Side-chain replacements in a nanobody against a putative FlgJ-related protein

The target is a putative FlgJ-related protein from Fluviicoccus: MICDWPMRPNNSSLATSKPRLLPRLLAVGLSLIAAAAQARPAPPPWAAMGARLQTLNREILADRQRVDAIARQYLSSDDISEDDFNWLKLNAEKYGLEPRQRGDRNFFNALLSRMDVVPPSLALAQGWLEYGWRKPKPTRFPPACAPRCMAGNRTLAPEDMHAWVLTINTEPAGANFRTVRAQLRQQKRPLSGRTLAPALEPLTSEHGRYTARLTTVIRQFKMDRWDP

The starting binder is a 117-residue nanobody (VHH): DVQLVESGGGVVQPGGSLRLSCVASGYALSEANVGWYRQAPGKEREKVAHITRSNFQSYADSAKGRFTISRDESKNTVYLQMNSLRPEDTAAYYCRAINLDDAFLYWGQGTLVTVSS

The site on the target comprises the helix residues Y74, S77, E82, F85, L88, K89, A92, F107 and F108 and the loop residues D78, D79, I80, L97, P99, R100, R102 and R105. All structures and binding effects are computed rather than measured. Numbering is sequential along each chain, not by an antibody scheme, and residues belong to the binder unless assigned to the target. Each candidate is made from, and compared with, the best design so far, called the template.

Given N99Y/D101Q/L105K in CDR3, the first candidate is expected to fall short of the starting design in binding. Neither can be placed reliably on the target, so contacts cannot explain the difference.

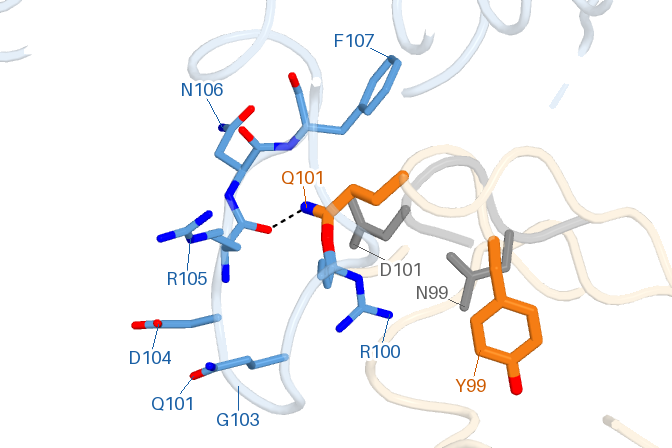
D101Q and N99Y near target R100, D104 and F107, with old side chains gray, new ones orange and target residues blue. In every panel, a dashed line is a polar contact in that particular model; the description keeps to bonds found in a majority of the models.

With R96N/D101N/L105N, also in CDR3, predicted binding decreases. Neutral amides take the place of two charges and a hydrophobic side chain, and the binding mode remains undefined.

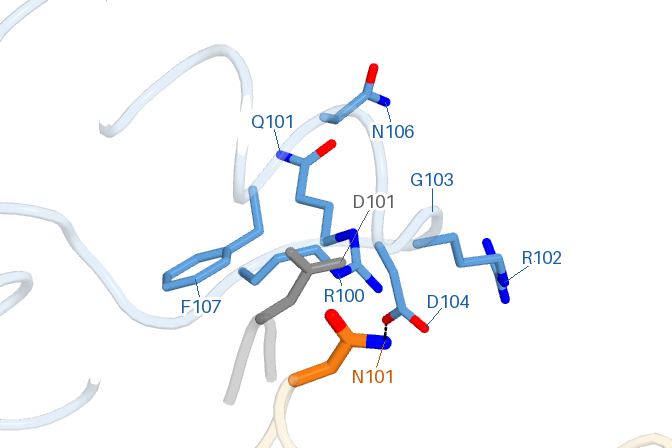
D101N near target R100, R102 and F107.

In the predictions, N99Y/L100V appears to compromise binding. It enlarges one CDR3 side chain and shortens the next, without yielding a dependable arrangement to interpret.

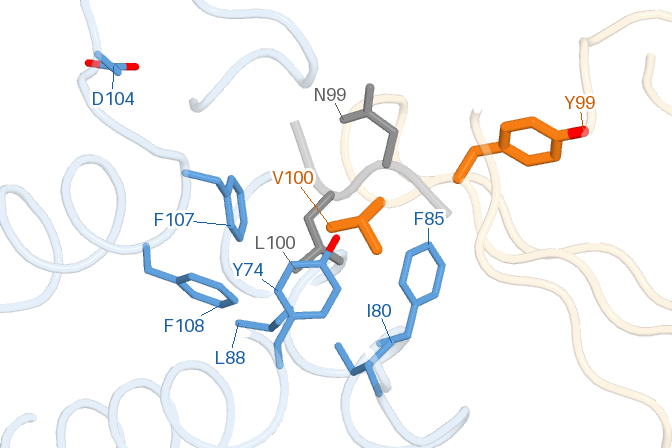
L100V and N99Y near target Y74, I80, F85 and F107.

R96L/L105I is a predicted regression from the template. CDR3 loses a positive charge and gains a β-branched residue, and the nanobody's placement is still uncertain.

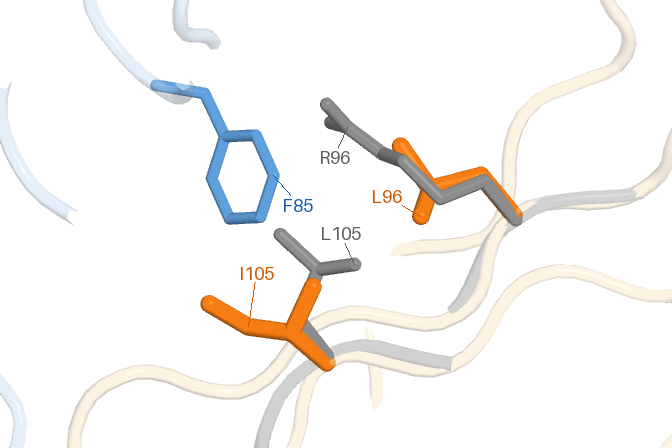
L105I and R96L with target F85, the old binder laid onto the new pose.

Given R53K/F104W/L105I, spanning CDR2 and CDR3, the candidate is expected to bind less well than the template. Each replacement keeps its chemical class, and there are no reliable contacts to account for the decline.

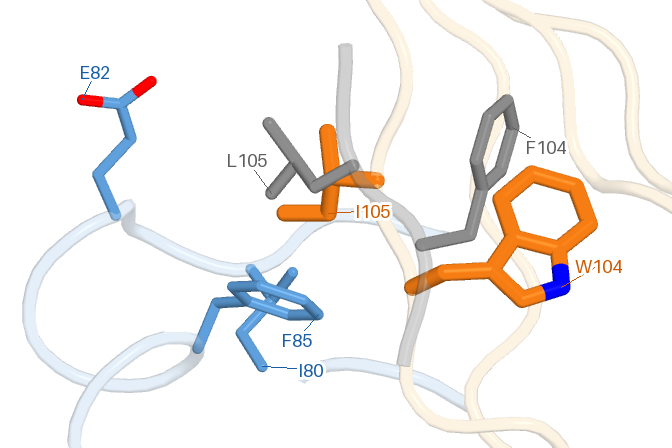
L105I and F104W near target I80, E82 and F85.

With T52S/I98H, binding is expected to increase, and this candidate becomes the template. The nanobody now adopts a defined position. S52 in CDR2 lies against target D78 and hydrogen-bonds to it, while H98 in CDR3 rests on target Y74 and I80. A small hydroxyl and a polar ring plausibly suit this boundary between acidic and hydrophobic surface, although neither replacement can be credited alone.

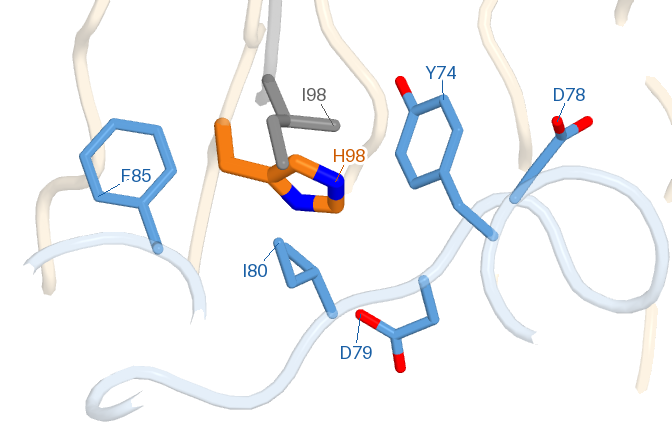
I98H near target Y74, D78 and I80.

By computation, R96Y in CDR3 appears roughly neutral for binding, and the template keeps its arginine. R96 forms a salt bridge with target D79 and a hydrogen bond to the backbone of target I80, whereas tyrosine only grazes target D79. New interactions elsewhere may offset the loss: N33 hydrogen-bonds to the backbone of target D78, R45 forms a salt bridge with target E82, and H98 meets target F85.

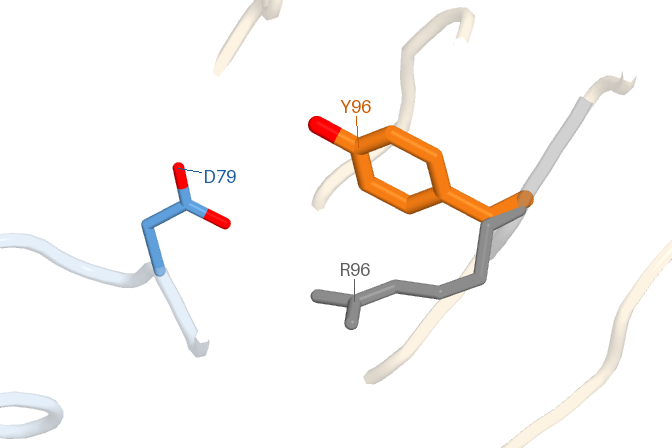
R96Y beside target D79, the old binder laid onto the new pose.

A103L in CDR3 is a large predicted improvement and is carried forward. Alanine makes only marginal contact with target F85 and K89, while leucine settles against target A92, P99 and F107. D101 also gains a salt bridge with target R102. Because this replacement comes alone, the gain belongs to it, most likely because the longer side chain covers a nonpolar patch beyond the reach of a methyl group.

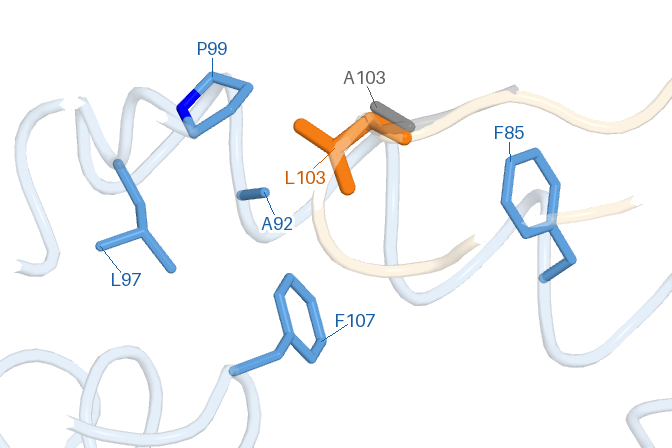
A103L near target A92, P99 and F107.

Given L100Y/D101Q, the candidate is expected to fall far short of the template in binding, and it has no reliable placement. In the template, L100 sits among target Y74, I80, F85, L88, F107 and F108, while D101 holds target R102 through a salt bridge and a backbone hydrogen bond. Tyrosine may be too large or polar for that cluster, and glutamine lacks the charge for the bridge. Either or both could be responsible.

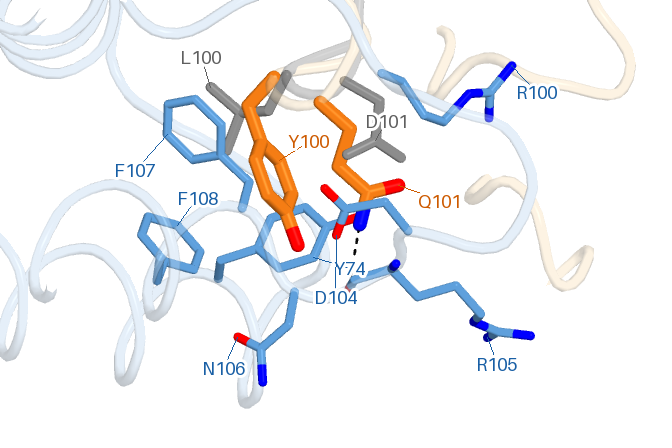
L100Y and D101Q near target Y74, F107 and F108.

With N99S/L100I/F104L, predicted binding increases, and all three CDR3 replacements enter the template. Positions 99 and 104 only brush target F85, both before and after. I100 retains the packing of leucine against target Y74, I80, F85, F107 and F108, but not target L88. Isoleucine may fit the cluster better, but the contacts neither explain the gain nor single out a replacement.

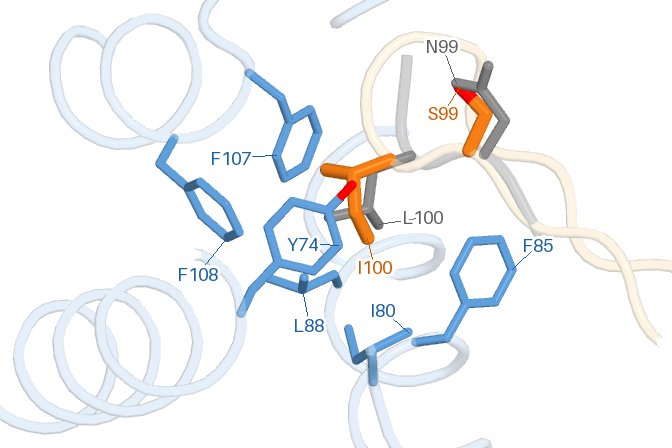
L100I and N99S near target Y74, I80, F85 and F108.

In the predictions, D102P appears to compromise binding severely. D102 in CDR3 only skims target P99, R100 and R102, yet with proline there the nanobody has no defined binding mode. The cause may lie in the loop itself, since proline restricts the backbone and removes an amide hydrogen. Losing a negative charge near the target's arginines could also contribute.

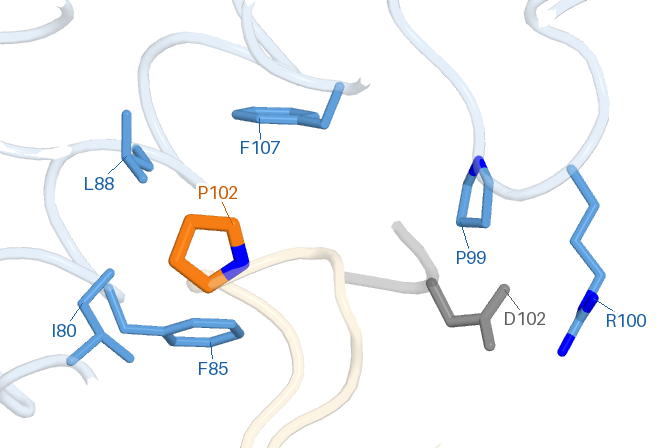
D102P with target F85, P99 and R100, the variant laid onto the template's pose.

L103W is a predicted regression from the template. Leucine contacts target A92 and F107, whereas tryptophan leaves the latter and spreads over target K89, A92, E93, L97, E98 and P99. R53 gains a salt bridge with target D104, and H98 a hydrogen bond to the backbone of target D78. However, packing is lost between H98 and target D79 and between I100 and target F108. The bulky ring seems to shift the interface, broadening contact at the expense of fit.

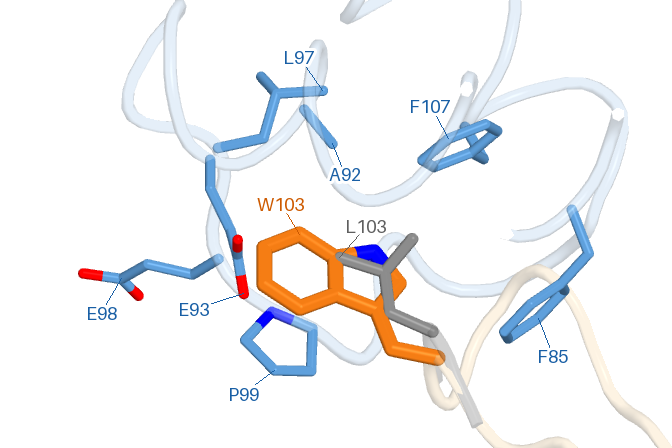
L103W near target A92, E93, L97 and P99.

Given L29F/D102P, the candidate is expected to bind far less well than the template. L29 in CDR1 has no persistent target contact, and the variant cannot be positioned with confidence. The proline, which has that effect by itself, is probably sufficient explanation.

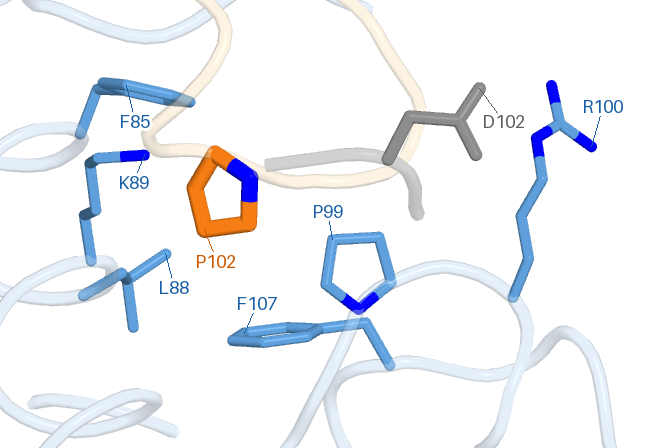
D102P with target K89, P99 and R100, the variant laid onto the template's pose.

With H50N in CDR2, binding is expected to decrease. Histidine lies against target D78 and D79 and hydrogen-bonds to the backbone of the former, while asparagine retains only a faint contact with target D78. Although it can also form hydrogen bonds, the smaller amide apparently lacks the reach and surface to engage this acidic loop.

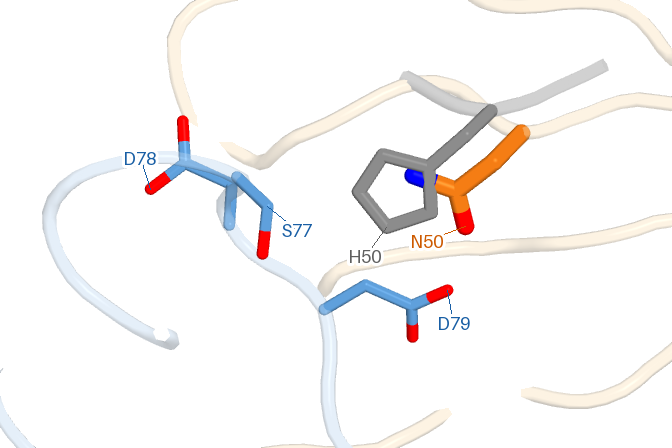
H50N near target S77, D78 and D79.

By computation, L29F/S58T/D102P appears to weaken binding greatly, leaving no dependable placement. Neither L29 nor the CDR2 residue S58 steadily touches the target in the template, so the proline is again the likely cause.

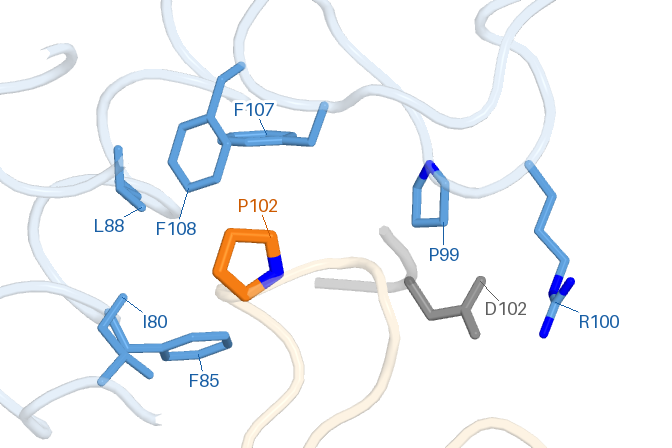
D102P with target P99, F107 and F108, the variant laid onto the template's pose.

Q57T/D102P is a large predicted regression, again without a defined binding mode. Q57 in CDR2 makes no lasting contact in the template, and any effect of threonine there cannot be separated from that of the proline.

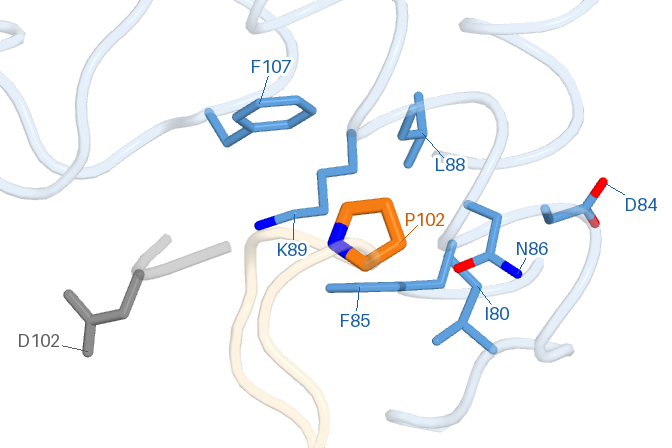
D102P with target I80, F85 and L88, the variant laid onto the template's pose.

Given S52F/L103S, the candidate is expected to fall far below the template in binding, and its position becomes uncertain. Phenylalanine may crowd target D78, against which S52 rests, while serine at 103 gives up the hydrophobic bulk that meets target A92 and F107. Their separate contributions are unresolved.

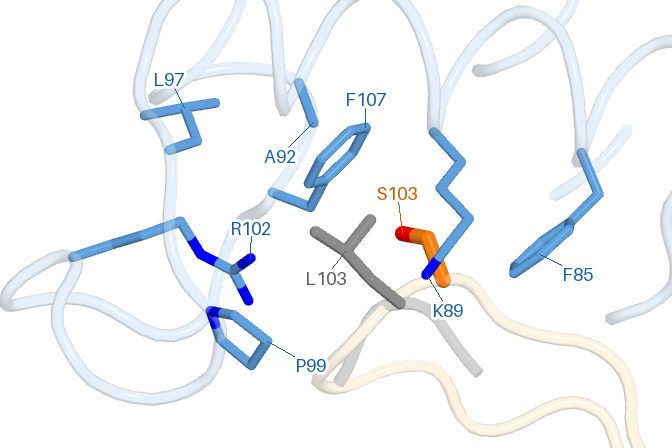
L103S with target A92, P99 and F107, the variant laid onto the template's pose.

The best design overall carries T52S/I98H/N99S/L100I/A103L/F104L and is predicted to bind far better than the start, with moderate confidence in its modelled interface: DVQLVESGGGVVQPGGSLRLSCVASGYALSEANVGWYRQAPGKEREKVAHISRSNFQSYADSAKGRFTISRDESKNTVYLQMNSLRPEDTAAYYCRAHSIDDLLLYWGQGTLVTVSS

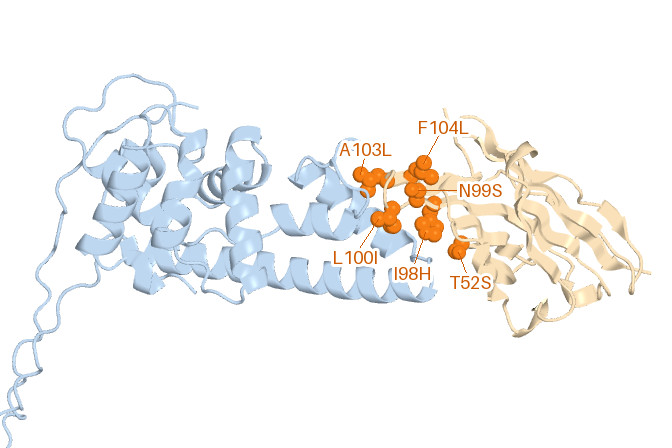
The final complex, with the target pale blue, the binder pale orange and side chains that differ from the start as orange spheres.

Against this target, the predictions favor medium-sized aliphatic side chains in CDR3. The clearest case is leucine at 103, against target A92 and F107, where alanine seems too small and tryptophan too large. Isoleucine or leucine at 100 fits the cluster of target Y74, I80, F85, F107 and F108. Around these positions, H98 rests on target D79 and I80, L105 lies on target E82 and F85, and D101 makes a backbone hydrogen bond with target R102.

For the target's acidic residues, the predictions favor hydrogen-bond donors and basic side chains. N33, H50 and the small S52 surround target D78, with histidine preferred to asparagine at 50. Framework K47 and CDR3 R96 form salt bridges with target D79, although tyrosine is tolerated at 96, and framework W107 hydrogen-bonds to target E82. The changes most strongly disfavored for predicted binding are proline at 102 and the pairs L100Y/D101Q and S52F/L103S.